Client: The target is a bacterial SnoaL-like domain-containing protein.

Target sequence: MTDMSDIERLIAIEDIRVLKSRRDRACDTKDWDLYRALHADDHVSHNQGFERWDSADIMIENVKALLGKGRTTVHHSHTPDITFESATKAKGIWGMEDLIFDSETEELLIHGFGFYHETYEKRDGKWLFTSRQLKRTLVRTSPETKKA

Starting binder: KKYTKKELKRARRARRLAKANKSTFKNIAEQLGIDDDDLFDFDDDDDDDDELDEKVYELFLKLTEKLKKKFKDDDDDNYQNFMPYLYLDGILKN

Structure prediction before any mutation:
């Protein structure tokens, strides 16, 4: 049981909702300075299909390679289940849907569904992402070659 | 003459990123029957070696095309092959 008042907990939940909203928007608008700034330096990415990335610097280089120039992305995250380990440490489970398009052809390459399992920590008065793991429940790939 | 300086810079970055995902790319290379020595047998201070960068760029082109073909030819969607293909394709375009 955390030592947080109801008001402190509600404020923290809203701050974490804004943090998540900013990351989705930063990715989809390719604001990589904002995207990086939302993550703790020691952020850990637990990846399906790739190695675990043990820093935000490694993470941002890989994210830019996957989702940067030439990709149009849509990330929507929904109805989080946010719990607190302490006044400065929290966990979140978010339903999510993502779409990745080829920017030139507008072909839908990925339409995916799943749940982000994330952790957050309040450092120097600001909530930051400290880890993430996307657990996919359904991924539809639609490369032109599979549907032709 | 084979490749532009921009393409070689992409290859250099790709080598660094492949090191960060070493077991993934070793498994891909083994799966596709490709020698991966050029991806991982380098020092980080080799960044100005254009001949090595040309070899790496060619290897990345081969990996990308083989992964695309393998994904196209499989009956079942192999998400494990598709994500690396997207990754490589993105590197080669950035």
């Amino acid at each position: 049981m955390t030592d947080m008042s109801d008001i402190e907990r509600l404020i923290a939940i809203e701050d974490i909702r804004v943090l998540k909203s900013r990351r989705d928007r930063a990715c989809d608008t390719k604001d990589w300075d904002l995207y990086r700034a939302l993550h703790a330096d020691d952020h850990v990415s637990h990846n399906q299909g790739f190695e675990r990335w043990d820093s935000a610097d490694i993470m941002i280089e890989n994210v830019k390679a996957l989702l940067g120039k030439g990709r149009t992305t849509v990330h929507h995250s929904h109805t989080p289940d946010i719990t607190f380990e302490s006044a400065t440490k929290a966990k979140g489970i978010w339903g999510m849907e993502d779409l990745i398009f080829d920017s030139e052809t507008e072909e839908l390459l990925i339409h995916g569904f799943g749940f982000y399992h994330e952790t957050y920590e309040k450092r120097d008065g600001k909530w930051l992402f400290t880890s993430r793991q996307l657990k996919r429940t359904l991924v539809r790939t639609s490369p032109e070659t599979k549907k032709a | 003459k084979k490749y532009t300086k921009k393409e070689l810079k992409r290859a250099r970055r790709a080598r660094r990123l492949a090191k960060a995902n070493k077991s993934t790319f070793k498994n891909i290379a083994e799966q596709l029957g490709i020698d991966d020595d050029d991806l991982f047998d380098f020092d980080d201070d080799d960044d100005d070696d254009d001949e090595l960068d040309e070899k790496v760029y060619e290897l990345f082109l081969k990996l990308t095309e083989k992964l695309k073909k393998k994904f196209k030819d499989d009956d079942d969607d192999n998400y494990q092959n598709f994500m690396p293909y997207l990754y490589l394709d993105g590197i080669l375009k950035n």

Consultant: All structures and outcomes here are model predictions, untested by experiment.

Client: The first candidate changes the binder's Lys72 to Arg and Tyr79 to Phe. They rest against the target's Thr145 and Val139, respectively. What happens?

Consultant: It is a poorer predicted binder, so the start remains the baseline. Arg72 hydrogen-bonds to the backbone of target Lys147 and Ala148, and Phe79 adds target Arg136. These contacts don't explain the loss.

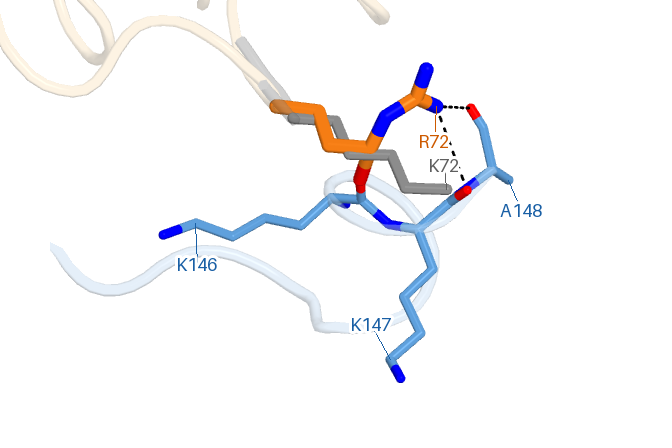
Lys72 to Arg near target Lys146, Lys147 and Ala148, with the old side chain gray and overlaid on the new pose, the new one orange and target residues blue. These views use one predicted model apiece and draw its polar contacts as dashes; some don't hold up in repeat predictions, and the text doesn't count them.

Client: What about Phe71 to Leu, Tyr79 to Phe and Leu86 to Thr? Phe71 meets target Lys146, Tyr79 meets Val139, and Leu86 lies against Ile110 while its backbone bonds to Arg71.

Consultant: The calculation strongly disfavors this and gives no reliable pose. Small, polar threonine may cover Ile110 poorly and destabilize the binder's fifth helix, though its effect isn't isolated.

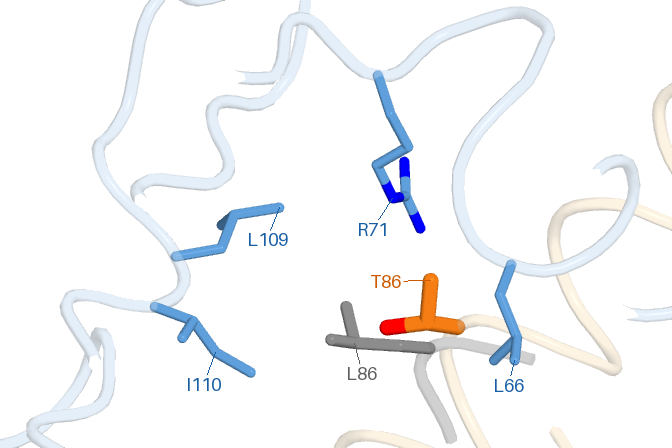
Leu86 to Thr, with target Leu66, Arg71, Leu109 and Ile110.

Client: And Asp73 to Glu, Tyr79 to Phe and Lys93 to Arg? Asp73 has no steady partner, Tyr79 touches target Val139, and Lys93 pairs with target Asp102 near Arg71.

Consultant: Predicted binding is essentially unchanged, and the baseline stays. Phe79 adds target Ile110. Arg93 bonds to the target's Gly70 backbone but keeps the same mix of attraction and repulsion.

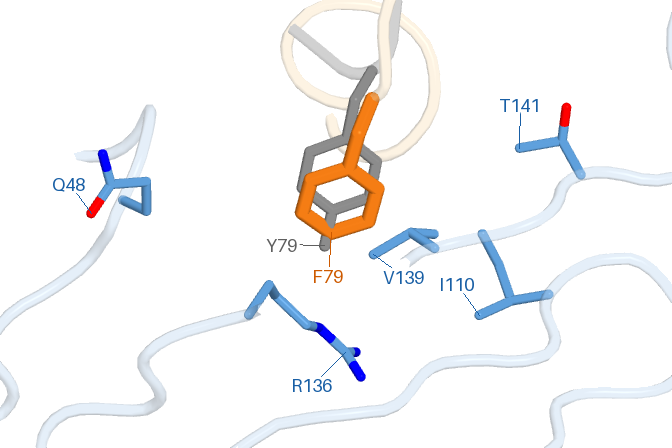
Tyr79 to Phe, with target Ile110, Arg136 and Val139.

Client: Next are Phe71 to Leu, Lys72 to Arg and Asp74 to Ser. Phe71 touches target Lys146, Asp74 grazes it, and Lys72 meets Thr145.

Consultant: The calculation is indifferent. Leu71 shifts to Thr145 and Arg72 spreads along the target's tail, which may be too mobile to reward extra contact.

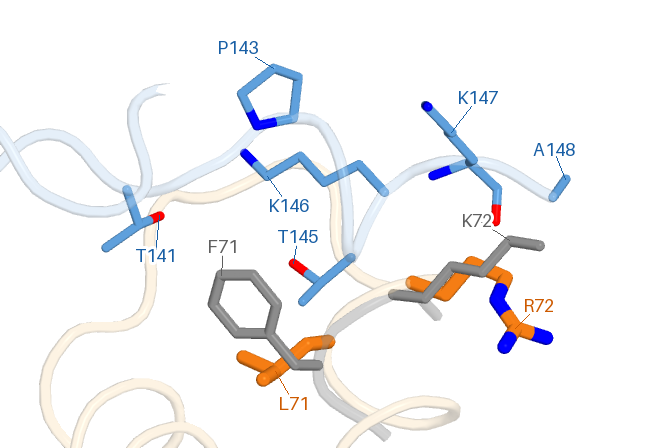
Lys72 to Arg and Phe71 to Leu, with target Thr145, Lys146 and Ala148.

Client: How about Pro84 to Val and Gly90 to Asn, in the fifth helix? Pro84 only brushes target Phe50, and Gly90 brushes Ala65 and Arg71.

Consultant: This pair is predicted to strengthen binding and becomes the baseline. Val84 settles against Phe50, while Asn90 hydrogen-bonds to target Arg71 and the backbone of Ala65 and Lys69. Replacing proline and glycine may also steady the helix. Either mutation could be responsible.

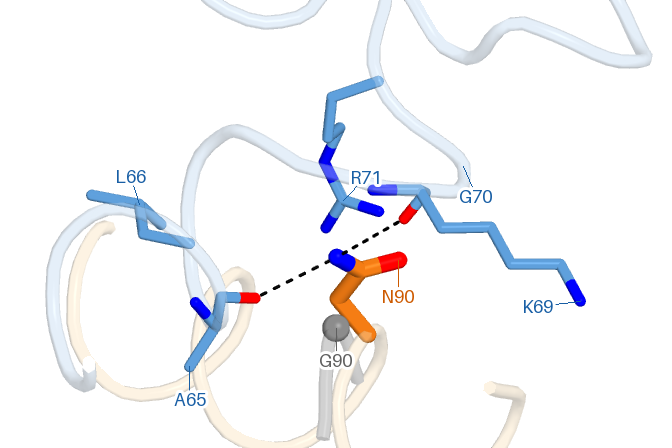
Gly90 to Asn, with target Ala65, Lys69 and Arg71.

Client: Then Lys72 to Arg with Tyr87 to Met? Lys72 shares a backbone bond with target Lys146. Tyr87 lies against target Phe50, Ala65 and Leu66 and hydrogen-bonds to Asn62.

Consultant: The computed effect is neutral, so neither is kept. Arg72 only skims the tail. Met87 retains the nonpolar contacts without the hydrogen bond, suggesting that hydrophobic coverage matters more here.

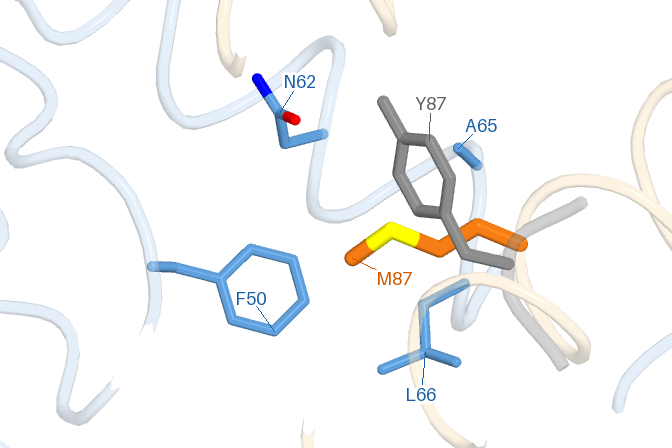
Tyr87 to Met, with target Phe50, Asn62, Ala65 and Leu66.

Client: What of Ala20 to His and Thr64 to Ile? Ala20 sits loosely by target Glu51, Trp53, Ile58 and Asn62, while Thr64 has no steady partner.

Consultant: This candidate is predicted to match the baseline, which stands. His20 reaches Ile58 and hydrogen-bonds to target Glu61, and Ile64 stays unengaged. Binder Asn90 loses its bond to target Arg71, perhaps offsetting a gain.

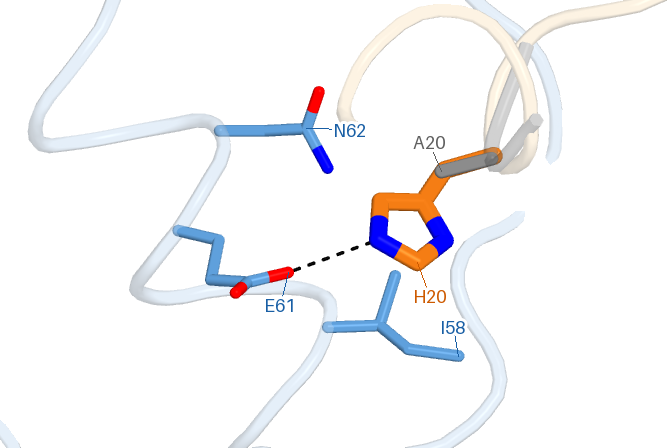
Ala20 to His, with target Ile58, Glu61 and Asn62.

Client: Now Ser23 to Lys, Tyr79 to Phe and Tyr87 to Met. Ser23 bonds to target Glu51 through side chain and backbone. Tyr79 bonds to target Arg136 and touches Val139, and Tyr87 covers the Phe50 patch.

Consultant: Together they are computed to be favorable, and all enter the baseline. Lys23 keeps the backbone bond, Phe79 meets target Gln48, Gly49 and Val139, and Met87 fills the same patch. Lysine's charge may suit the acidic Glu51, but no salt bridge appears and no single mutation can be credited.

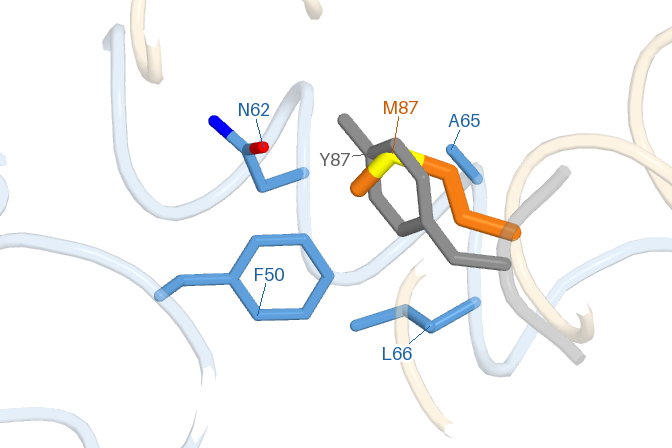
Tyr87 to Met, with target Phe50, Asn62, Ala65 and Leu66.

Client: And Arg13 to Lys, Lys22 to Gln and Asn94 to Glu? Arg13 forms a salt bridge with target Glu61 and touches Ala65, Lys22's backbone bonds to Glu51, and Asn94 leans on Lys69.

Consultant: They are predicted to weaken binding and are dropped. Gln22 keeps the backbone bond, but Lys13 loses the salt bridge and Glu94 leaves Lys69. Reduced positive charge facing the target's glutamates may also contribute.

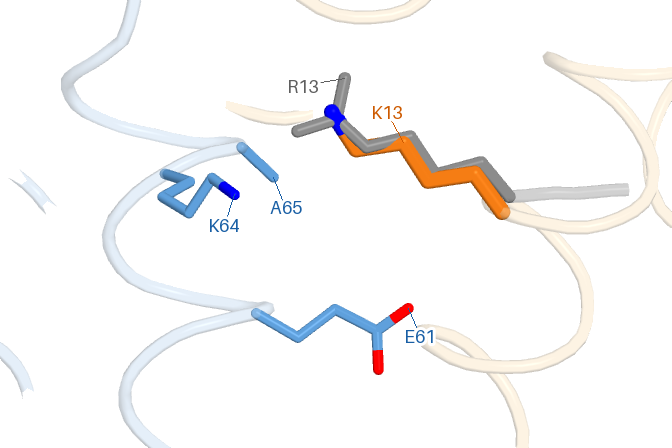
Arg13 to Lys, with target Glu61, Lys64 and Ala65.

Client: Consider Asn21 to Gly, Phe82 to Trp and Met83 to Pro. Asn21 hydrogen-bonds to target Trp53 and Asn62. Phe82 touches target Ile110 and Thr141, and Met83 spans Phe50, Leu66 and Ile110.

Consultant: The calculation disfavors the set. Gly21 loses those bonds, Trp82 shifts toward target Arg136 and Val139, and Pro83 abandons Leu66 and Ile110. Lost anchoring and a proline within the helix are both plausible causes.

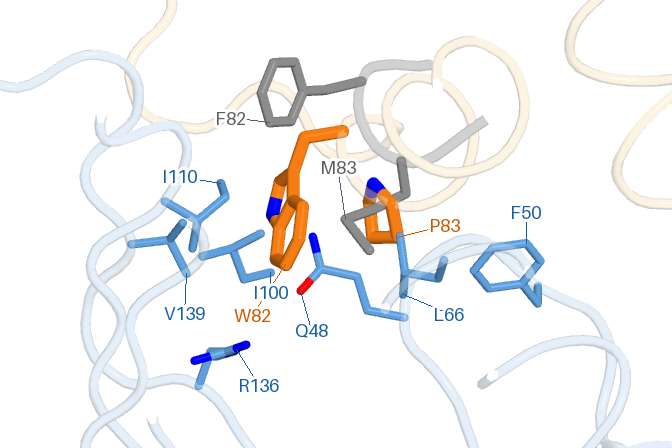
Phe82 to Trp and Met83 to Pro, with target Phe50, Leu66, Ile110 and Val139.

Client: What about Leu17 to Ile with Ala20 to His? Leu17 rests against target Glu61 and Asn62, and Ala20 has only glancing contacts.

Consultant: That is a better predicted binder and the new baseline. Ile17 adds target Ala65, and His20 again engages Ile58 and Glu61, probably fitting the binder's first helix more snugly to the target's helix. His20 brought no gain alongside Ile64, so Ile17 or the combination may matter.

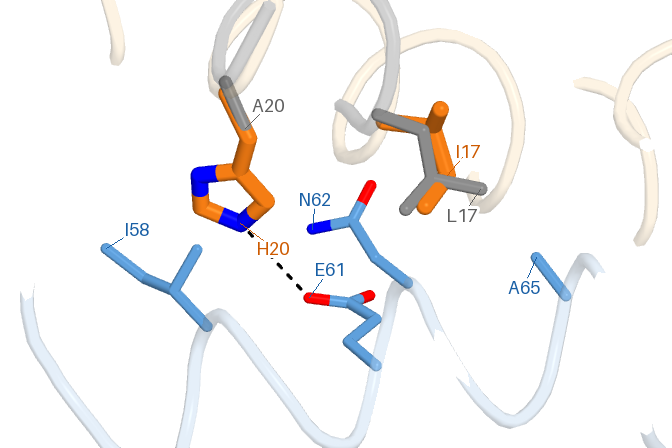
Leu17 to Ile and Ala20 to His, with target Ile58, Glu61, Asn62 and Ala65.

Client: Then Thr24 to Val and Lys72 to Arg? Thr24 touches target Phe50 and hydrogen-bonds with Glu51. Lys72 now lacks a steady partner.

Consultant: Predicted binding hardly moves, so the baseline holds. Val24 keeps Phe50 without the Glu51 bonds, and Arg72 touches target Lys146. Valine's similar shape may be enough.

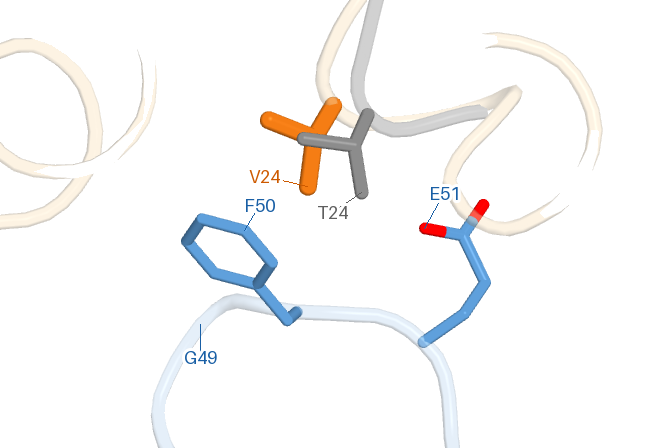
Thr24 to Val, with target Gly49, Phe50 and Glu51.

Client: Suppose Thr24 to Val comes with Phe71 to Leu instead, where Phe71 only grazes target Lys146?

Consultant: Again the calculation has no preference. Leu71 is equally peripheral, and Val24 keeps Phe50 and, this time, a backbone bond to Glu51. The threonine hydroxyl looks dispensable.

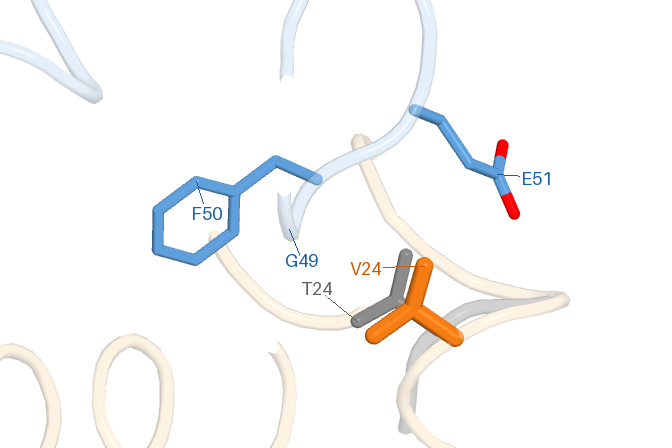
Thr24 to Val, with target Gly49, Phe50 and Glu51.

Client: And Phe71 to Leu with Lys93 to Arg? Phe71 skims target Lys146, and Lys93 has no lasting contact in this baseline.

Consultant: They are computed to make little difference and aren't kept. Arg93 forms salt bridges with target Asp102 and Glu104, but such pairs at the rim may gain little in competition with water.

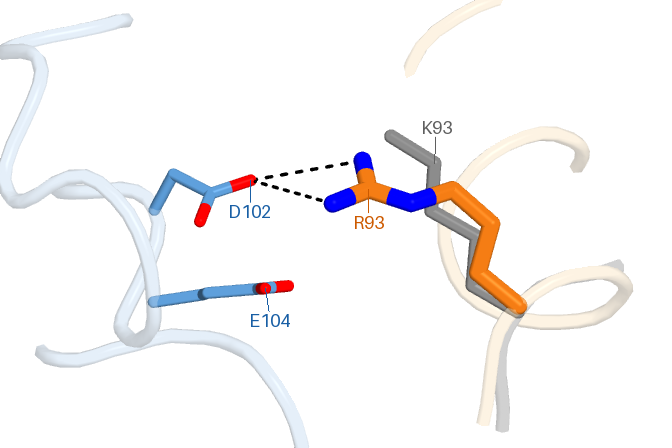
Lys93 to Arg, with target Asp102 and Glu104.

Client: What about Arg16 to Lys, Asn21 to Arg and Asn94 to Gln? Arg16 pairs with target Glu61, Asn21 bonds to Trp53 and Asn62, and Asn94 touches Lys69.

Consultant: This is a far poorer predicted binder, with no dependable pose. Arginine may be too bulky for Asn21's polar niche. Both candidates replacing Asn21 lose ground, though each carries other mutations.

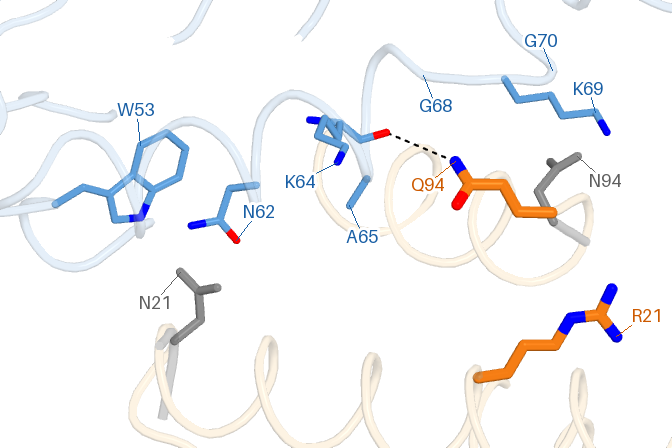
Asn94 to Gln and Asn21 to Arg, with target Trp53, Asn62 and Lys69.

Client: How do Asn27 to Lys, Phe71 to Leu and Lys93 to Arg fare? Of these, only Phe71 reaches the target, faintly, at Lys146.

Consultant: They are predicted to leave binding much as it is. Lys27 and Leu71 find no steady partner, and Arg93's attraction to target Asp102 may be offset by nearby Arg71.

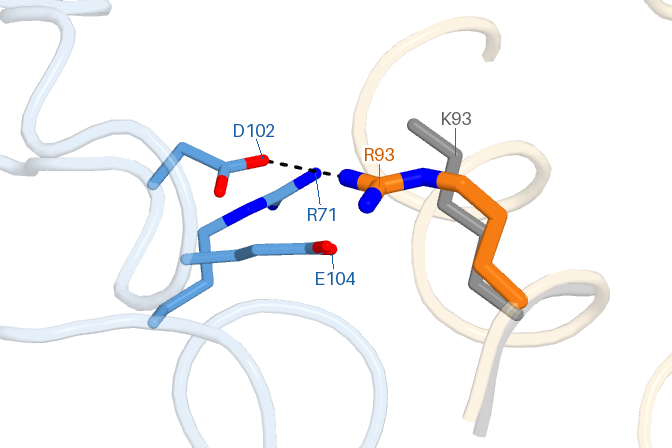
Lys93 to Arg, with target Arg71, Asp102 and Glu104.

Client: Which design comes out best?

Consultant: The baseline carrying Ile17, His20, Lys23, Phe79, Val84, Met87 and Asn90. It is a far better predicted binder than the start, with a confidently modelled interface.

Final binder: KKYTKKELKRARRARRIAKHNKKTFKNIAEQLGIDDDDLFDFDDDDDDDDELDEKVYELFLKLTEKLKKKFKDDDDDNFQNFMVYLMLDNILKN

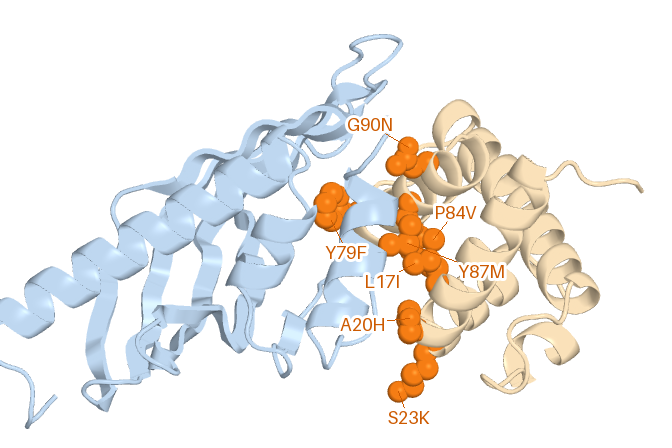
The final complex, with the target pale blue, the binder pale orange and side chains that differ from the start as orange spheres.

Client: So what does this target want?

Consultant: The predictions favor hydrophobic side chains on the binder's fifth helix: Phe79, Phe82, Met83, Val84, Leu86 and Met87, covering target Phe50, Ala65, Leu66, Ile110 and Val139. Beside them, polar Asn90 bonds to exposed target backbone and Asp89 pairs with target Arg71.

Along the target's Ile58 to Ala65 stretch, they favor Arg13, Arg16, Ile17 and His20, combining close packing with polar partners for Glu61. Compact Asn21 bonds to target Trp53 and Asn62, and the backbone of binder residues 22 to 24 holds Glu51.

Extra contacts with the target's tail or the acidic rim near Asp102 bring no predicted gain. With the caveat that mutations come in groups, the predictions argue against proline or glycine in the fifth helix, a small polar residue at 86, replacing Asn21, and giving up the binder's salt bridges to Glu61.